The binder covered a surface where the N-terminal strand of the target, a toxin from Gammaproteobacteria, lies alongside helices that present both nonpolar and charged side chains. All structures and changes in binding described here were predicted by computation, and none was observed in an experiment.

Target sequence: MSLFLISRAARGDLKNIAAYTQKTWGTEQRRSYIKELDRTFLFLAENPMSGTPCDYIISGLKKHRHESHTIFYENKDNSIFIVRVLHKSMDTESQLEKP

Starting design, a minibinder of 81 residues: MEFKIRKALRMIEEGIDSDDLFFKVNLLRMGLRVVKEAERLGKNDSEAFKKLKKIVKKLSKVVDSELDPEEKFIKKIMLED

Predicted starting complex, target first:
Amino acid sequence: MSLFLISRAARGDLKNIAAYTQKTWGTEQRRSYIKELDRTFLFLAENPMSGTPCDYIISGLKKHRHESHTIFYENKDNSIFIVRVLHKSMDTESQLEKP
Amino acid sequence: MEFKIRKALRMIEEGIDSDDLFFKVNLLRMGLRVVKEAERLGKNDSEAFKKLKKIVKKLSKVVDSELDPEEKFIKKIMLED
Repeated sequence: MSLFLISRAARGDLKNIAAYTQKTWGTEQRRSYIKELDRTFLFLAENPMSGTPCDYIISGLKKHRHESHTIFYENKDNSIFIVRVLHKSMDTESQLEKP
Repeated sequence: MEFKIRKALRMIEEGIDSDDLFFKVNLLRMGLRVVKEAERLGKNDSEAFKKLKKIVKKLSKVVDSELDPEEKFIKKIMLED
């Protein structure tokens, strides 16, 4: 049973996405898009090597695009850690500051 | 089935105090599925099962107390079949 963890920053990202999609597209589209993100997180937890490496930003970081957003995550033992969920138009490096 | 129940119980006991709220939602989803499966199969009489059902209820309350309304909506979507 594969699980995913969500960073504090990614939690904020999800809230912003839910609010934006509700405001812009309405309740049904918000529900659909959130469900798609959840399914994508589960897919990445089951297939953690499927993302594109982003080691130039953070060692071990991977990315996976889902429609308008890019999911940034790290592998954990039997899970993944969702670091950020950023709109494709955002400046990735400014949003993913190096530690 | 008893192995799944004990594993779920252990995972939730270890994670119920986590600061990662959506990880706790994941644990809740897993726990609810194991409880439902055990009940469907009639494998719902062990001490481990009784403990699991109790801690799943506690985890549900913990999650709901820590999530804001928007996060509760996200949780609702995650918990859907």

Each variant carried one binder mutation and was compared with the reference, meaning the best design up to that point. The starting design served as the first reference.

## Variant 1: E71H

The E71H mutation, in helix 4 of the binder, made the modelled interaction much weaker. Glu71 had formed salt bridges with target Arg11 and Lys15 and had also rested against that lysine. Histidine is mostly uncharged at neutral pH, so the loss of charge pairing was a likely cause. The variant could not be placed reliably on the target, which left its contacts unknown, and Glu71 was kept.

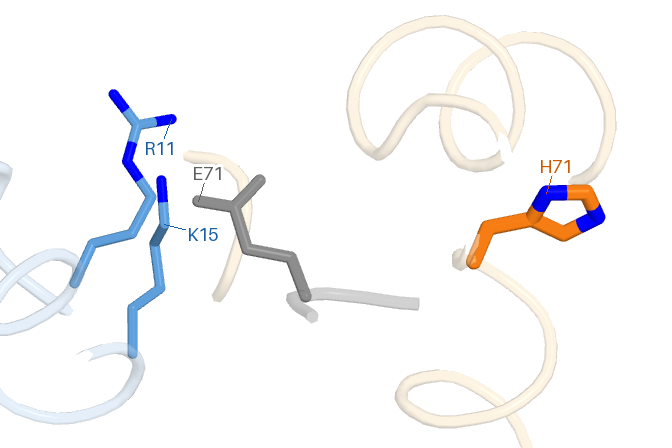
E71H beside target Arg11 and Lys15, with the variant laid onto the reference pose, the old side chain in gray, the new one in orange and target residues in blue. Each close-up shows one of several predicted models, with close polar atoms joined by dashes; the text follows the consensus of the predictions, so the two can differ.

## Variant 2: L21V

With L21V, in helix 2, the modelled interaction became stronger. Leu21 had only grazed target Arg11, whereas Val21 packed against it. Elsewhere, binder Glu66 gained a backbone hydrogen bond to Arg11, and binder Phe73 came into contact with target Ile34. The shorter valine may have let the binder settle more closely around the arginine, whose chain offers a nonpolar surface below its charged tip. This variant became the reference.

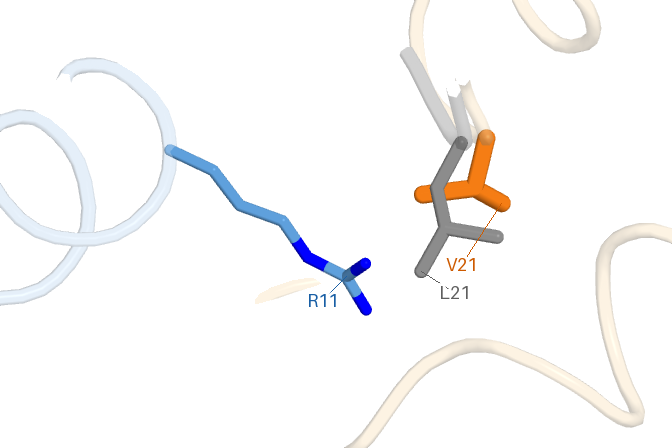
The L21V mutation and target Arg11.

## Variant 3: R29A

R29A, also in helix 2, greatly weakened the modelled interaction. Arg29 had made a salt bridge with target Asp38 and lain against target Leu42. Alanine has neither the charge for the first contact nor much reach for the second, which probably accounted for the loss, although no dependable binding pose was obtained for comparison. The mutation was discarded.

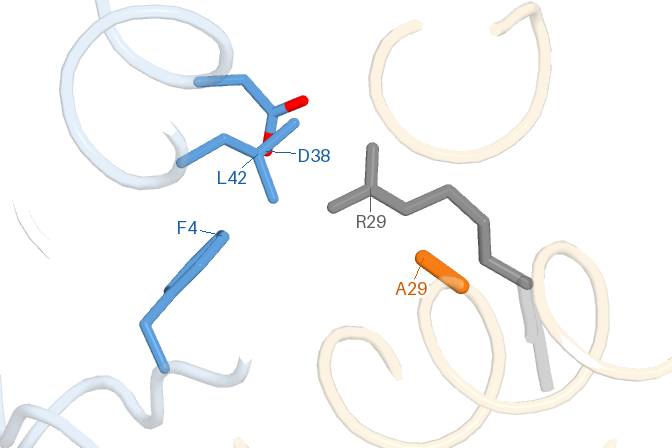
R29A with target Phe4, Asp38 and Leu42.

## Variant 4: F22D

The modelled interaction was weaker after F22D in helix 2. The ring of Phe22 had packed against target Ile6 and Arg11. Asp22 still touched Arg11 and formed salt bridges with both it and target Arg8, but it no longer reached Ile6.

The surrounding contacts also changed. Binder Asp20 lost its hydrogen bond to the Ile6 backbone, and binder Val21 and Phe23 lost packing with target Arg11 and Leu3, respectively. Binder Asn26, Arg29 and Met30 gained contacts along the target strand. The new salt bridges apparently did not repay the lost ring packing and the cost of stripping water from a carboxylate. Phe22 was retained.

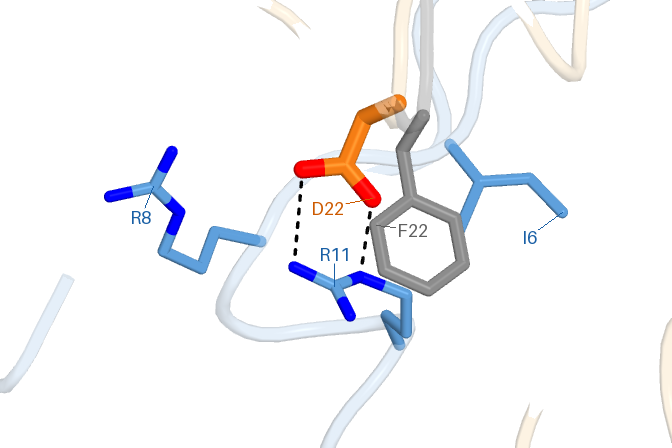
F22D with target Ile6, Arg8 and Arg11, showing the reference binder laid onto the variant's pose.

## Variant 5: F73G

Removing a side chain from helix 4 through F73G strengthened the modelled interaction. Phe73 had lain against target Arg30, Arg31 and Ile34, while Gly73 made only marginal contact with Arg30. The neighboring binder residue Ile74 left Ile34 and gained packing with target Lys15 and Ala18. Binder Met78 gained a backbone hydrogen bond to target Lys35, and binder Glu70 lost contact with Ala18.

Glycine usually destabilizes a helix, but here the bulky ring may have kept helix 4 from seating well against the target. F73G was carried forward together with L21V.

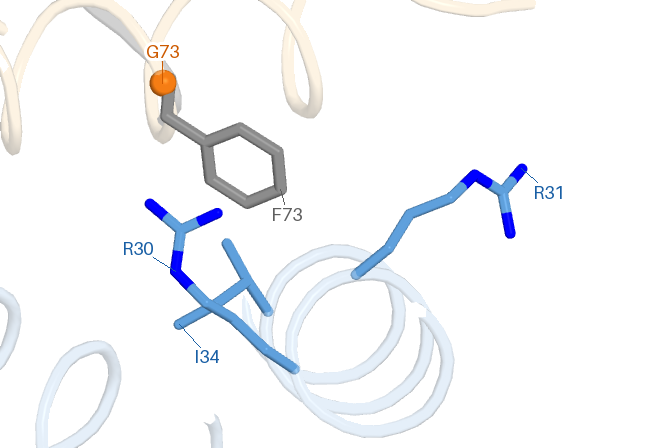
The F73G site facing target Arg30, Arg31 and Ile34.

## Variant 6: D20N

D20N, in the loop before helix 2, gave a stronger modelled interaction. Asp20 had hydrogen-bonded to the backbone of target Ile6, and Asn20 preserved that bond while adding packing against target Leu5. A neutral amide is less costly to bury than a carboxylate, which may have suited this nonpolar stretch of strand. The gain came even though binder Glu70 lost its salt bridge with target Arg30 and binder Glu80 lost its packing against target Arg31. The reference now carried D20N, L21V and F73G.

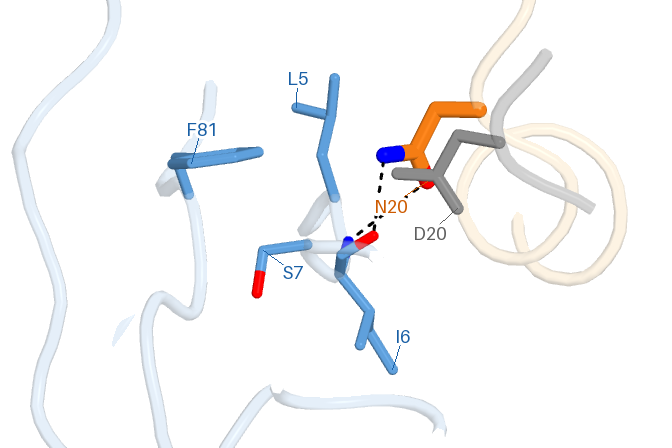
D20N among target Leu5, Ile6, Ser7 and Phe81.

## Variant 7: K43E

The loop mutation K43E left the modelled interaction essentially unchanged. Neither Lys43 nor Glu43 made a persistent contact with the target, so the charge reversal was probably too far from the interface to matter. It was not adopted.

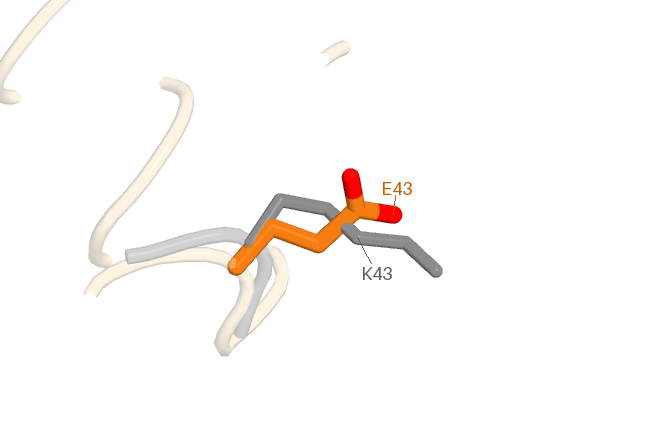
The K43E site, with no target residue near enough to be drawn.

## Variant 8: I77T

After I77T in helix 4, the modelled interaction was about as strong as before. Thr77 packed against target Arg31, Ile34 and Lys35, as Ile77 had, and added a backbone hydrogen bond to Lys35. Binder Arg29 also regained contact with target Leu42. Threonine shares isoleucine's branching near the backbone, which may have been enough to fill this site. Ile77 stayed in the reference.

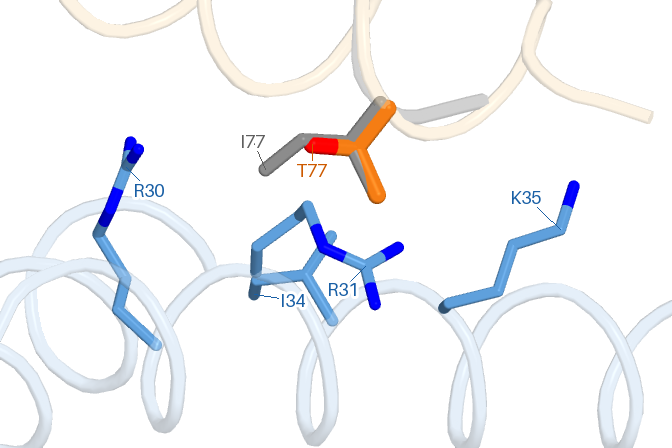
I77T with target Arg30, Arg31, Ile34 and Lys35.

## Variant 9: F23Y

F23Y, in helix 2, made no appreciable difference to the modelled interaction. Both rings lay against target Leu3 and Leu5, and binder Glu80 recovered its packing with target Arg31. The shared aromatic ring seemed to supply what this site needed, with little effect from the added hydroxyl. The reference kept Phe23.

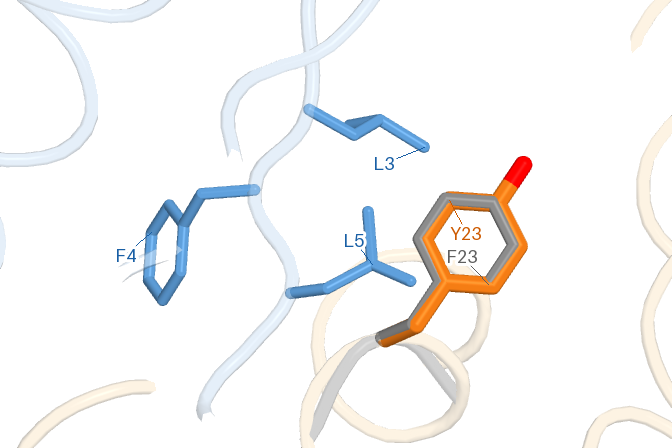
F23Y next to target Leu3, Phe4 and Leu5.

## Variant 10: K7L

The modelled interaction held roughly steady with K7L in helix 1. Lys7 had only brushed target Met1, and Leu7 found no lasting partner, consistent with a position at the fringe of the interface. Binder Glu80 again gained packing with target Arg31, without evident benefit. The mutation was not carried forward.

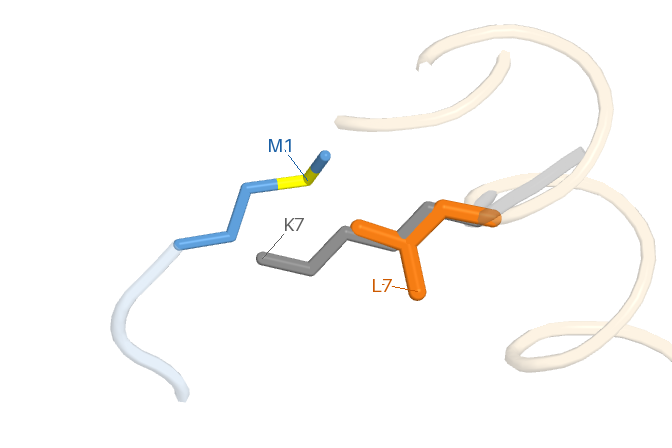
The K7L mutation and target Met1.

## Variant 11: E70D

Shortening an acidic side chain in helix 4 with E70D left the modelled interaction at about the same strength. Glu70 had scarcely reached target Lys15, whereas Asp70 packed against it and formed a salt bridge. Binder Asp68 also gained a salt bridge with target Arg11. The contacts did not explain why these additions brought no gain, and Glu70 was retained.

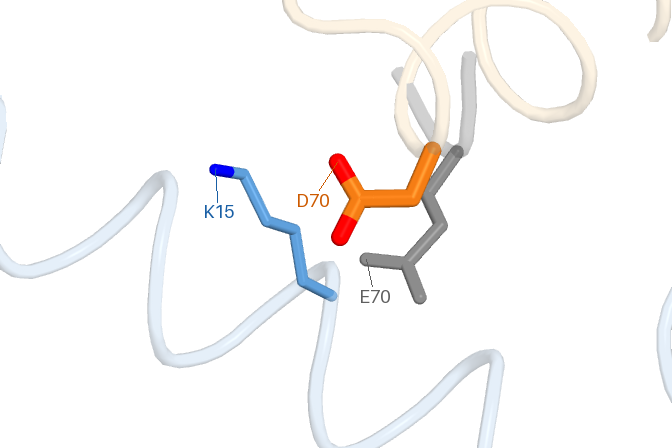
E70D beside target Lys15.

## Variant 12: G73A

G73A, in helix 4, had little effect on the modelled interaction. Ala73, like Gly73, made only slight contact with target Arg30. Binder Glu80 gained packing with target Arg31, while binder Met78 lost it with target Phe4. Taken with F73G, this suggested that the position favored a small residue and had no special need for glycine. Gly73 remained in the reference.

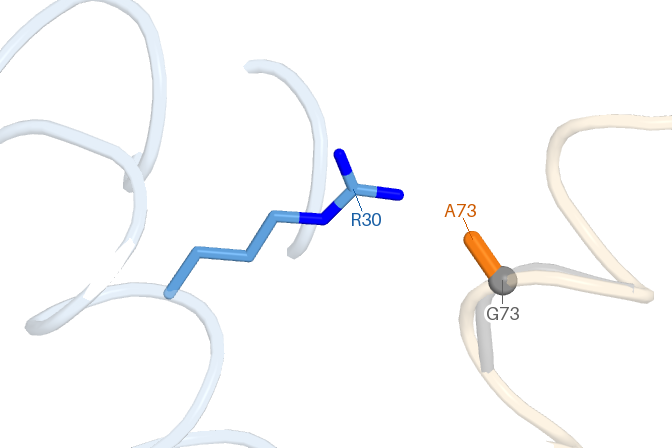
The G73A site and target Arg30.

## Variant 13: I74T

A much weaker modelled interaction followed I74T in helix 4. Ile74 had packed against target Leu14 and Lys15, but Thr74 held no stable contact with the target. The binder shifted to a different pose, and its Met78 lost the backbone hydrogen bond to target Lys35. The same exchange had been tolerated at position 77, so Ile74 appeared to be a more demanding nonpolar anchor that a smaller, polar side chain could not replace. The isoleucine was kept.

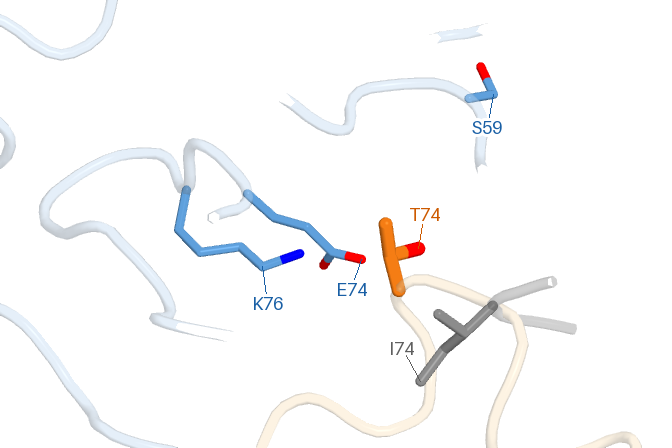
I74T with target Ser59, Glu74 and Lys76, showing the reference binder laid onto the variant's pose.

## Variant 14: N26Q

With N26Q in helix 2, the modelled interaction stayed comparable to that of the reference. Gln26 reproduced the contacts of Asn26, packing against target Leu3 and Phe4 and hydrogen-bonding to the Phe4 backbone. Binder Glu80 gained packing with target Arg31, and binder Met78 lost contact with Phe4. Either amide seemed able to reach the strand, and Asn26 was left in place.

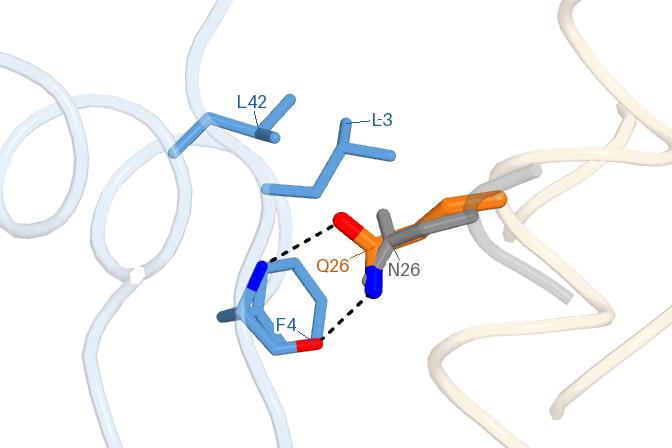
N26Q with target Leu3, Phe4 and Leu42.

## Variant 15: F22Y

F22Y, in helix 2, produced no clear change in the modelled interaction. Tyr22 lay against target Ile6 and Arg11 just as Phe22 had, and binder Val21 regained packing with Arg11. Set beside F22D, the result pointed to the aromatic ring as the useful feature at this position. The reference was unchanged.

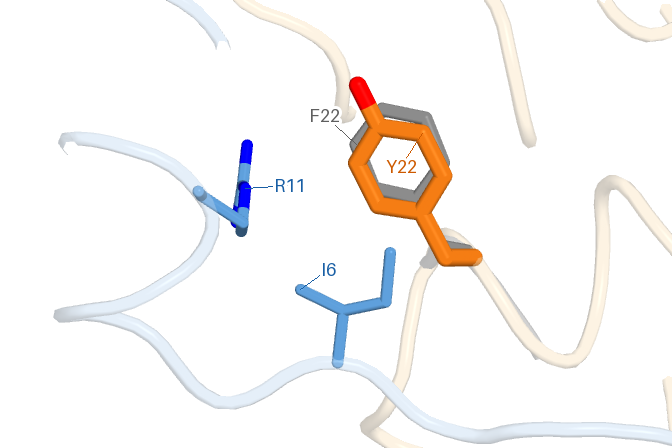
F22Y beside target Ile6 and Arg11.

## Variant 16: L27P

The modelled interaction weakened sharply with L27P in helix 2. Leu27 had packed against target Leu3, which Pro27 hardly reached. Binder Arg33 was no longer close to the like-charged target Lys35, but any relief of repulsion did not compensate. Proline lacks the backbone amide hydrogen needed within a helix, so it probably disturbed helix 2 as well as removing a nonpolar contact. The mutation was discarded.

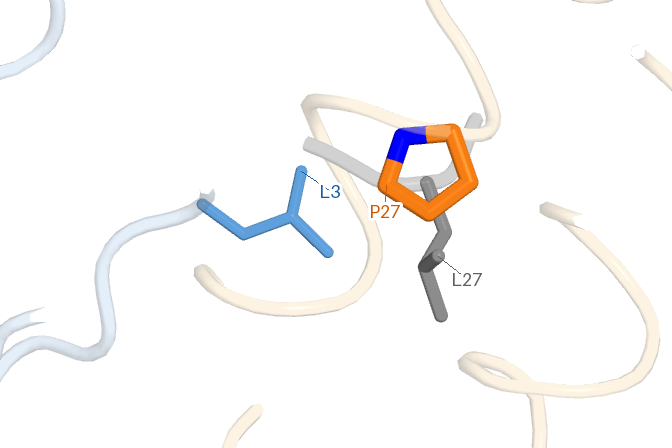
The L27P mutation and target Leu3.

## Final design and target preferences

The best design overall was variant 6, which combined D20N, L21V and F73G. Its modelled interaction was much stronger than that of the starting design, and its interface was predicted with confidence.

Final sequence: MEFKIRKALRMIEEGIDSDNVFFKVNLLRMGLRVVKEAERLGKNDSEAFKKLKKIVKKLSKVVDSELDPEEKGIKKIMLED

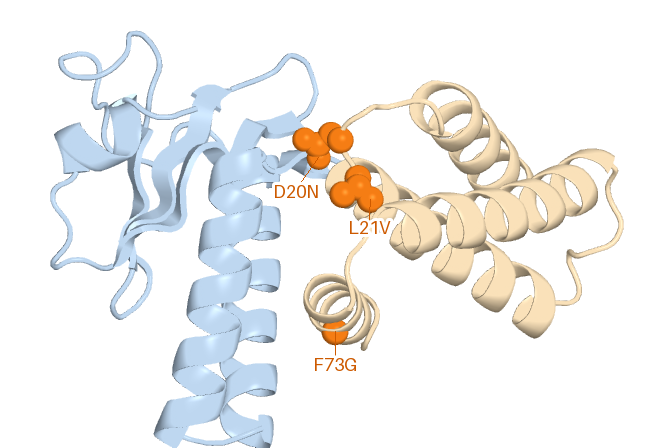
The whole final complex, with the target in pale blue, the binder in pale orange and the side chains that differ from the start as orange spheres.

Along the target strand, the predictions favored nonpolar packing combined with hydrogen bonds to the backbone. Neutral amides at binder positions 20 and 26 supplied those bonds, while Phe or Tyr at positions 22 and 23, together with Leu27, covered target Leu3, Leu5 and Ile6. Valine was preferred to leucine at position 21, although its packing with target Arg11 did not persist in the final model.

On the target helices, the predictions favored an acidic residue at binder position 71 facing Arg11 and Lys15, an arginine at 29 facing Asp38, and a sizeable nonpolar side chain at 74 against Leu14. Position 73 was best kept small, and position 77 accepted Ile or Thr. They disfavored removing the charge at 29 or 71, replacing the ring at 22 with aspartate, putting threonine at 74, or introducing proline into helix 2 at 27. Added salt bridges alone did not ensure stronger predicted binding.